The target is an HTH cro/C1-type domain-containing protein from Clostridium: MNDLECSEFCKIIKCMKKTLWLWEFDRIIPHPNSIKKICDNFNVKLEYFDYYYKWYFSDYEKAFLKWKNKNNFSYEECALILNTYASTLSSFVHKKYKPSYEFYMKLKENGIIQN

The starting antibody Fv, with heavy (HC) and light (LC) chains each numbered sequentially, is: VH: EVQLQQSGPELVKPGASVKMSCKASGYTFTKYNMHWVKQKPGQGLEWIGYIVPVKGYTKYNEKFKGKATLTSDKSSSTAYMELSSLTSEDSAVYYCARNHDFDYWGQGTLVTVSA VL: DIVMTQSPATLSVTPGDRVSLSCRASQSVSSSLHWYRQKSHESPRLLIKYASTLESGIPSRFSGSGSGSDFTLSINSVEPEDVGVYYCQNSLGFPYTFGSGTKLEIK

Modelled complex:
């Protein structure tokens, strides 16, 4: 990317990042697939917008399983810690549903996910 | 019915420690978290932390690390909070509250730190 | 820390009035927002959980709405026993944080 393209690219991405912050503040979180499309088109890392997006497209269950096994917690005990249901955690681990930003925040705030 | 019975008021000198209790009844103690909340006289509410009794897992508000210590006794269905190195800033009512949505509250324990 | 801003600080009303209490979070809490009422000399009581779910035993004149960062507690027809301080609480991110409260009083 040359200097002009980098300058214009940075302005566009900065505007998108500011708009993303406003959407989050206004209860609108862009869907991860939309962010990935933008990142692929502009060759930008997902974590520039939010680490949630980087995690969403990773083996996102691995950090939770590592934490669970390290502490020898059952799914029920994990549910108590994370304020959720054991069935939700089982579905998450088996990738039956895509993880929400709310669930990501539960993992992040408990130190299960590092940026 | 669910009840959280807290220990009585404490009058203590600066630099001392105090340990208060929250006895739970009417539900399975190990199936719910216990949170602790501080309220200075005439002021709002401040979250201290919680304990998961089944494994003794704790999480603290960083502001209260080193000040508060949360424990529990599964056999007596009782949660405890110890406050150390007391100062006048610790004079408050301290509540226990069940679960992450604080669906039941104890009646509060008044701690007064006076020289 | 997520800052919870409540307005107004004090609301003086007549019984039968419809009232709305505002709570704004400094960043999204999704729907992880609870409302409590604390009457004088009592412990707080859960009214609304997860922004809009009425807690069992709470009168239907209470309702909650909103998600993300902007939330409202509504009382359809205020009754004298509704006097007290109302708190909103972030339950998504640690530390859990409370608003400064809205005091509801009767004129």
């Amino acid at each position: 990317m040359n200097d002009l393209e980098c300058s214009e690219f940075c302005k566009i991405i900065k505007c998108m990042k500011k708009t993303l912050w406003l959407w989050e503040f206004d209860r609108i979180i862009p869907h991860p697939n939309s962010i990935k499309k933008i990142c692929d088109n502009f060759n930008v890392k997902l974590e520039y917008f939010d680490y949630y997006y980087k995690w969403y497209f990773s083996d996102y269950e691995k950090a939770f399983l590592k934490w669970k096994n390290k502490n020898n917690f059952s799914y029920e005990e994990c549910a108590l810690i994370l304020n959720t249901y054991a069935s939700t955690l089982s579905s998450f681990v088996h990738k039956k549903y895509k993880p929400s930003y709310e669930f990501y925040m539960k993992l992040k705030e408990n130190g299960i996910i590092q940026n | 019915e669910v009840q959280l019975q807290q220990s009585g008021p404490e009058l203590v000198k600066p630099g001392a420690s105090v340990k208060m209790s929250c006895k739970a009844s009417g539900y399975t103690f190990t199936k719910y978290n216990m949170h602790w909340v501080k309220q200075k006289p005439g002021q709002g509410l401040e979250w201290i932390g919680y304990i998961v009794p089944v494994k003794g897992y704790t999480k603290y508000n960083e502001k209260f690390k080193g000040k508060a210590t949360l424990t529990s006794d599964k056999s007596s269905s009782t949660a405890y909070m110890e406050l150390s190195s007391l100062t006048s800033e610790d004079s408050a009512v301290y509540y226990c509250a069940r679960n992450h949505d604080f669906d039941y509250w104890g009646q509060g324990t008044l701690v007064t730190v006076s020289a | 820390d997520i800052v919870m801003t409540q307005s107004p600080a004090t609301l003086s009303v007549t019984p039968g009035d419809r009232v709305s209490l505002s709570c704004r979070a400094s960043q999204s809490v999704s729907s992880s927002l609870h409302w409590y009422r604390q009457k004088s000399h009592e412990s707080p009581r859960l009214l609304i959980k997860y922004a809009s779910t009425l807690e069992s035993g709470i009168p239907s004149r209470f309702s909650g709405s909103g998600s993300g960062s902007d939330f409202t507690l509504s009382i359809n027809s205020v009754e004298p026993e509704d006097v007290g301080v109302y708190y909103c609480q972030n339950s998504l991110g640690f530390p859990y944080t409370f608003g400064s409260g809205t005091k509801l009083e009767i004129k």

Every structure and binding outcome here is a computed prediction, not a measurement.

The first trial puts arginine in place of HC Lys55, which contacts target Asn72, Phe73 and Glu77, and serine in place of LC Leu92, which lies against target Glu102 and Met105. Should these mutations go into affinity maturation? They are optional; predicted binding is about the same, and the starting design stays. Arginine preserves the salt bridge to Glu77 and adds a hydrogen bond to the target's Asn71 backbone, while serine loses Met105. The effects may be small or may cancel.

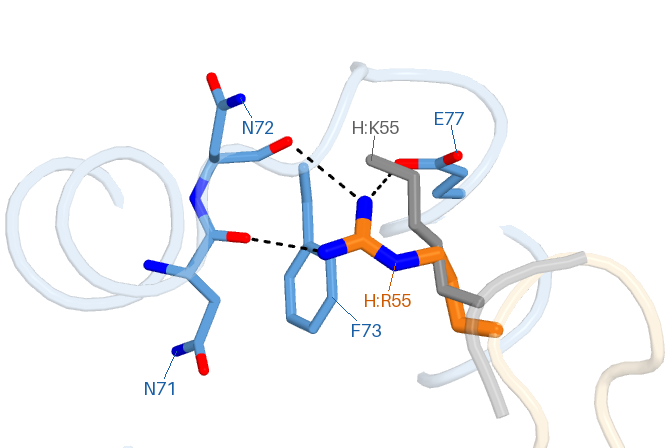
Arginine (orange) in place of HC Lys55 (gray), with target Asn71, Asn72, Phe73 and Glu77 (blue). Only one of the repeated predictions is pictured each time, with dashes for its possible hydrogen bonds; the text counts only contacts that most of the models share.

Can lysine in place of LC Leu92, beside target Glu102 and Met105, be regarded as beneficial? No, it is predicted to be detrimental, and leucine stays. No reliable binding geometry emerges, so contacts cannot explain the loss, though a charge may be unwelcome against methionine.

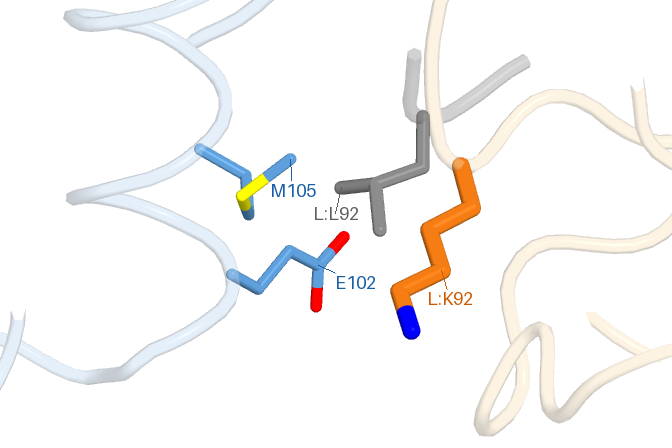
Lysine in place of LC Leu92, with target Glu102 and Met105.

LC Ser30 touches target Glu102. Would a variant with phenylalanine in its place beat the starting design? Most likely, yes; predicted binding improves, making this the best design so far. The ring keeps Glu102 and reaches target Ile29 and Tyr101, probably burying nonpolar surface that serine cannot cover.

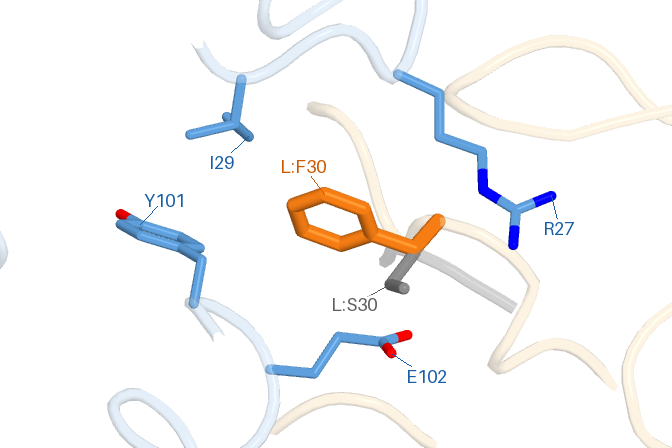
Phenylalanine in place of LC Ser30, with target Arg27, Ile29, Tyr101 and Glu102.

HC Tyr50 hydrogen-bonds to the target's Ile81 backbone, and LC Leu92 now only grazes target Glu102 and Met105. Should tryptophan in place of Tyr50 and serine in place of Leu92 be adopted? They are optional; modelled binding seems unaffected, and neither is kept. Tryptophan rests against Ile81, perhaps making up for the lost bond, while serine finds no lasting partner.

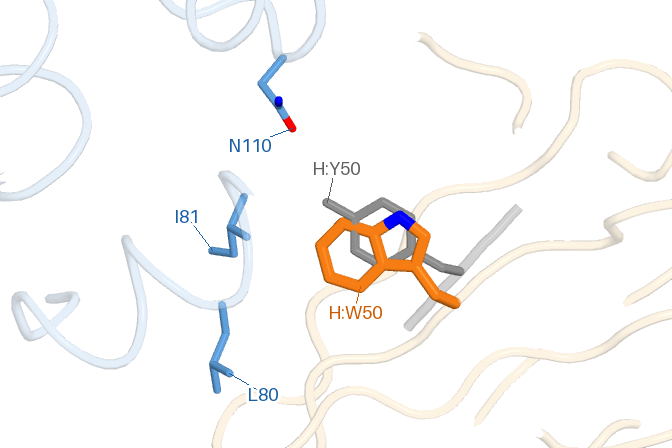
Tryptophan in place of HC Tyr50, with target Leu80, Ile81 and Asn110.

Is lysine in place of LC Phe30, which covers target Ile29, Tyr101 and Glu102, beneficial? No, it is predicted to be severely detrimental, so phenylalanine stays. The variant cannot be placed on the target with confidence. This patch plausibly favors a nonpolar ring over a charge, despite the nearby glutamate.

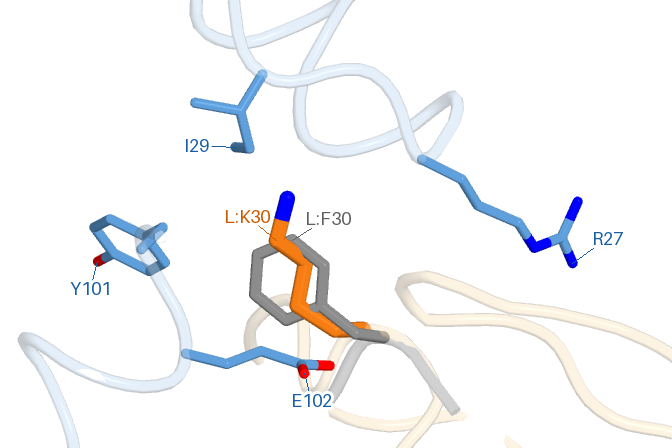
Lysine in place of LC Phe30, with target Arg27, Ile29, Tyr101 and Glu102.

Would phenylalanine in place of LC Leu92, which just brushes target Glu102 and Met105, beat the best design so far? Most likely, yes; computed binding improves, and the mutation is carried forward. The ring spans target Glu102, Met105, Lys106 and Glu109, and LC Phe30 now meets Met105 too. Broader coverage of this helix apparently outweighs the loss of HC Tyr50's hydrogen bond.

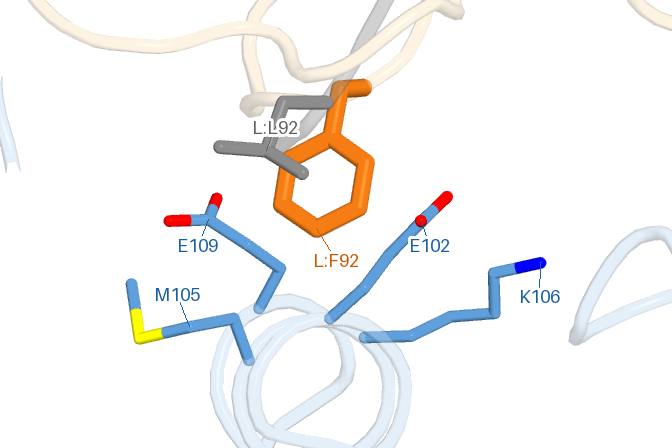
Phenylalanine in place of LC Leu92, with target Glu102, Met105, Lys106 and Glu109.

LC Phe94 leans on target Glu109 and hydrogen-bonds to it through its own backbone. Should methionine in its place go into affinity maturation? No; it seems to undermine predicted binding and is dropped. The backbone bond survives but the packing disappears, suggesting that a flat ring covers the glutamate better than a flexible chain does.

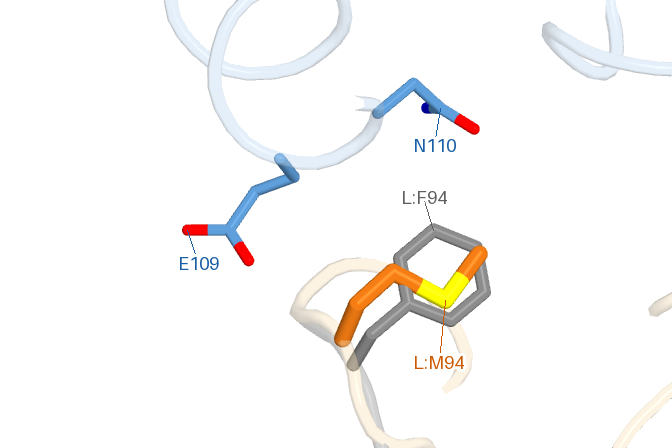
Methionine in place of LC Phe94, with target Glu109 and Asn110.

LC Phe30 now contacts target Tyr101, Glu102 and Met105, while LC Phe94 covers target Glu109. Can glycine in place of each be considered beneficial? No, the pair is predicted to be highly detrimental. Both positions lose their packing, and the antibody shifts, forming new HC contacts with target Ile81 and Asn83. Missing rings and looser loops may both contribute, but each mutation's share is unknown.

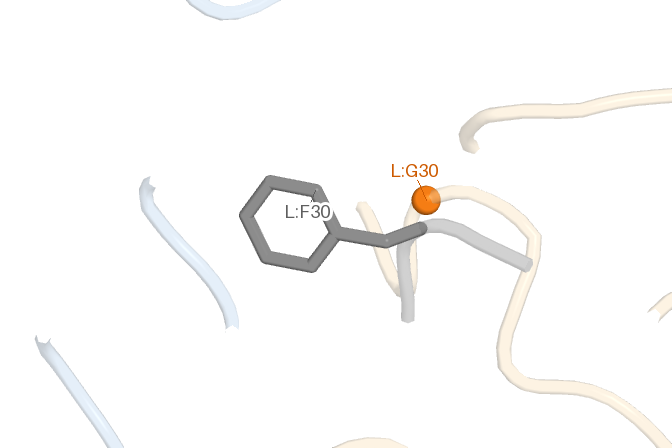
Glycine in place of LC Phe30, with the earlier binder overlaid on the new pose and no target residue near enough to draw.

HC His100 hydrogen-bonds to the target's Leu80 backbone and touches its Asn83, while LC Phe92 lies along the target helix from Glu102 to Glu109. Would tyrosine in place of each beat the best design so far? Probably not; it is expected to fall far short. HC Tyr100 keeps Asn83 but loses the bond, and LC Tyr92 retains only target Met105. Extra bulk at the first site or a poorly accommodated hydroxyl at the second could be responsible.

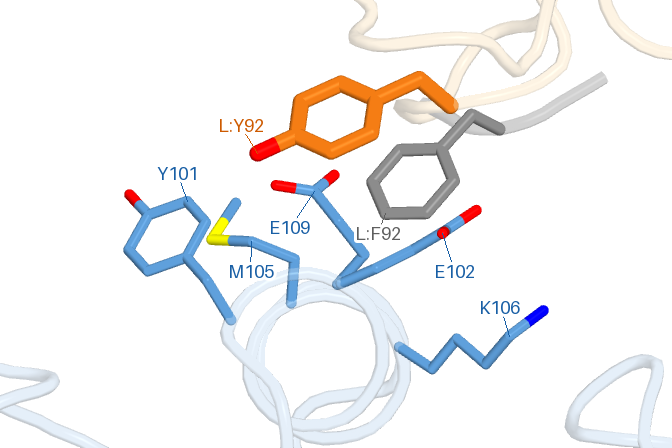
Tyrosine in place of LC Phe92, with target Tyr101, Glu102, Met105, Lys106 and Glu109.

HC Tyr32 skims target Leu80, and HC Tyr57 rests on target Phe73 and Ile81. Should histidine in place of Tyr32 and serine in place of Tyr57 go forward? No; together they sharply undermine predicted binding. No dependable pose is found. Losing the Tyr57 ring is a plausible cause, though this trial does not isolate it.

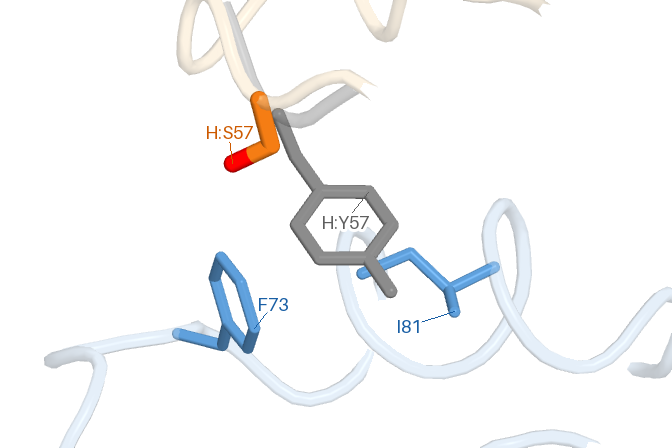
Serine in place of HC Tyr57, overlaid on the earlier pose, with target Phe73 and Ile81.

Is threonine in place of HC Tyr57, the partner of target Phe73 and Ile81, beneficial on its own? No, it is predicted to be strongly detrimental, and tyrosine stays. Threonine makes no persistent contact, probably because it is too short to reach those hydrophobic side chains.

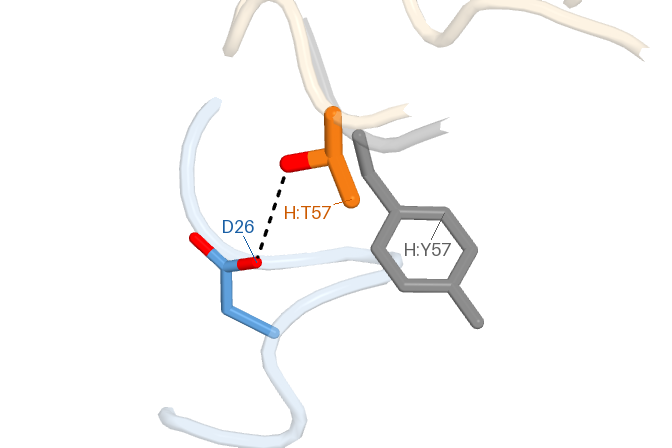
Threonine in place of HC Tyr57, with target Asp26 and the earlier binder overlaid on the new pose.

HC Tyr50 now touches target Ile81 and Asn110 only lightly. Would asparagine in its place outdo the best design so far? Probably not; modelled binding falls short. Asparagine holds no steady contact, and LC Phe94 loses its packing against target Glu109. The tyrosine may therefore help position neighboring side chains.

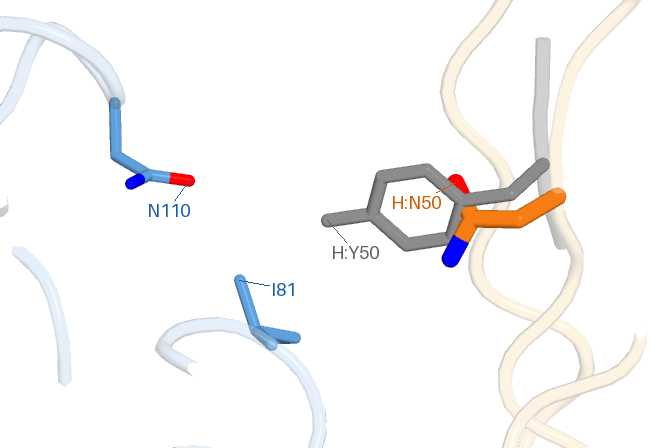
Asparagine in place of HC Tyr50, with target Ile81 and Asn110.

The next trial puts leucine in place of HC Tyr50, which grazes target Ile81 and Asn110, and phenylalanine in place of LC Tyr50, which hydrogen-bonds to target Asn83. Does this pair belong in affinity maturation? No; predicted binding drops steeply. Neither new residue engages the target steadily, and HC His100 loses its bond to target Leu80. Phenylalanine lacks the hydroxyl needed to bond with Asn83, but either mutation could drive the decline.

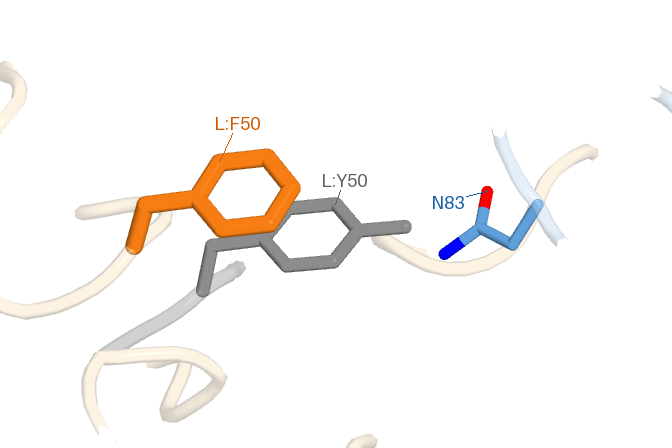
Phenylalanine in place of LC Tyr50, with target Asn83.

HC Asn33 touches target Leu80 and hydrogen-bonds to its backbone. Can phenylalanine in its place be called beneficial? No, it is predicted to be inconsequential and is not kept. The ring contacts target Leu80 and Ile81, but the bond goes and HC Val52 loses touch with Leu80, in what looks like an even trade.

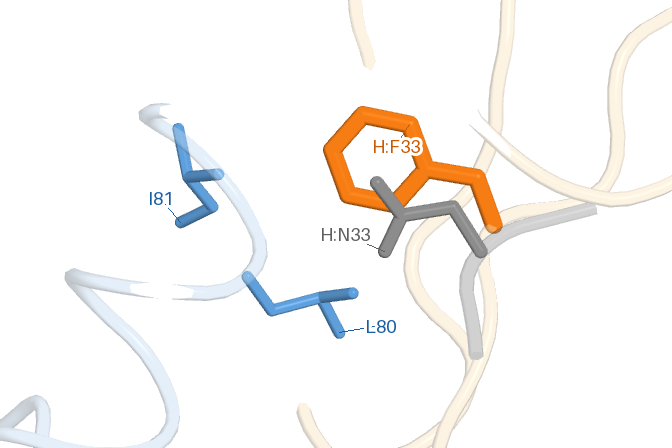
Phenylalanine in place of HC Asn33, with target Leu80 and Ile81.

LC Ser28 currently has no stable target contact. Would tryptophan in its place beat the best design so far? Probably not; they are predicted to be about even, and serine stays. Tryptophan reaches target Phe25, Asp26 and Arg27, and HC Lys31 gains a salt bridge to target Glu76. These contacts do not explain the lack of improvement.

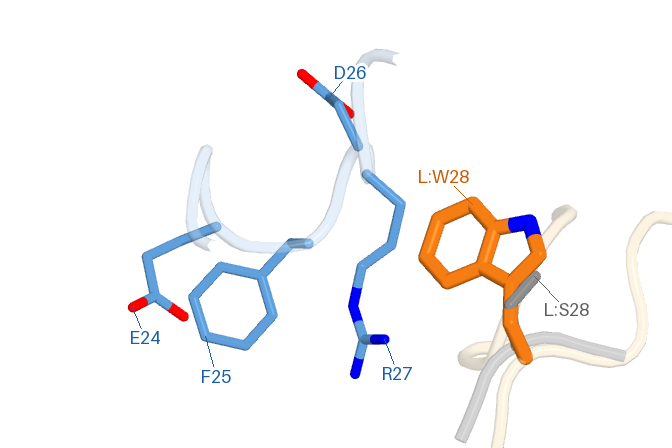
Tryptophan in place of LC Ser28, with target Glu24, Phe25, Asp26 and Arg27.

HC Tyr32 brushes target Leu80, which HC Asn33 both touches and hydrogen-bonds. Should histidine in place of Tyr32 and valine in place of Asn33 go into affinity maturation? Yes; they seem to boost predicted binding, and both are kept. Histidine still only skims Leu80, valine sits against it without the bond, and HC Lys55 gains packing with target Phe73. A compact nonpolar residue may suit Leu80 without crowding its neighbors, though neither mutation can be credited alone.

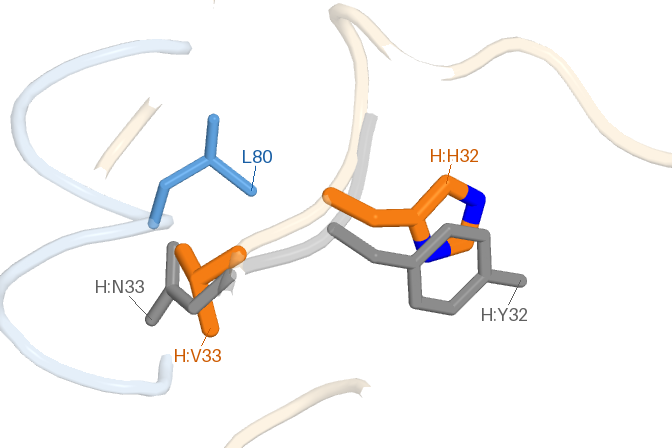
Histidine in place of HC Tyr32 and valine in place of HC Asn33, with target Leu80.

The best design overall carries HC His32, HC Val33, LC Phe30 and LC Phe92. It has a confidently modelled interface and is predicted to bind far better than the starting design: VH: EVQLQQSGPELVKPGASVKMSCKASGYTFTKHVMHWVKQKPGQGLEWIGYIVPVKGYTKYNEKFKGKATLTSDKSSSTAYMELSSLTSEDSAVYYCARNHDFDYWGQGTLVTVSA VL: DIVMTQSPATLSVTPGDRVSLSCRASQSVFSSLHWYRQKSHESPRLLIKYASTLESGIPSRFSGSGSGSDFTLSINSVEPEDVGVYYCQNSFGFPYTFGSGTKLEIK

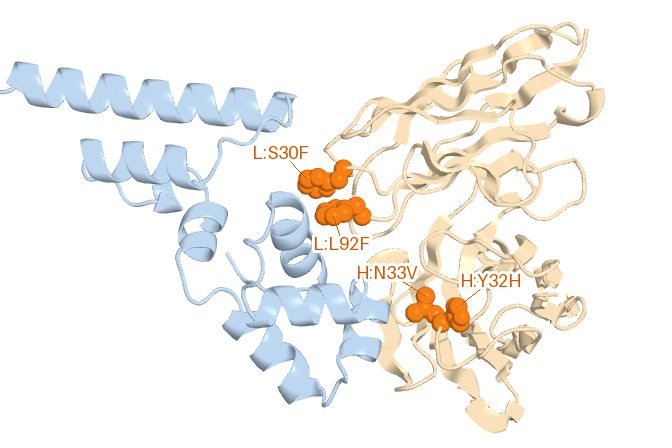
The final complex, with the target pale blue, the binder pale orange and the mutated side chains as orange spheres.

Against this target, the predictions favor phenylalanines at LC positions 30, 92 and 94, covering the target helix from Tyr101 to Glu109. Despite the glutamates there, lysine fares poorly at LC 30 and 92, and methionine is an inferior substitute at LC 94.

Around target Phe73, Leu80 and Ile81, they favor the ring of HC Tyr57 over short polar residues, an aromatic residue at HC 50, and compact HC Val33 paired with HC His32. The favored design also retains a positive charge at HC 55 for target Glu77, and hydrogen bonds from HC His100 and LC Tyr50 to target Leu80 and Asn83, respectively, although none of these is tested alone. The predictions argue against stripping away the rings at LC 30, LC 94, HC 50 and HC 57, and against assuming that extra contacts, such as those from tryptophan at LC 28, must help.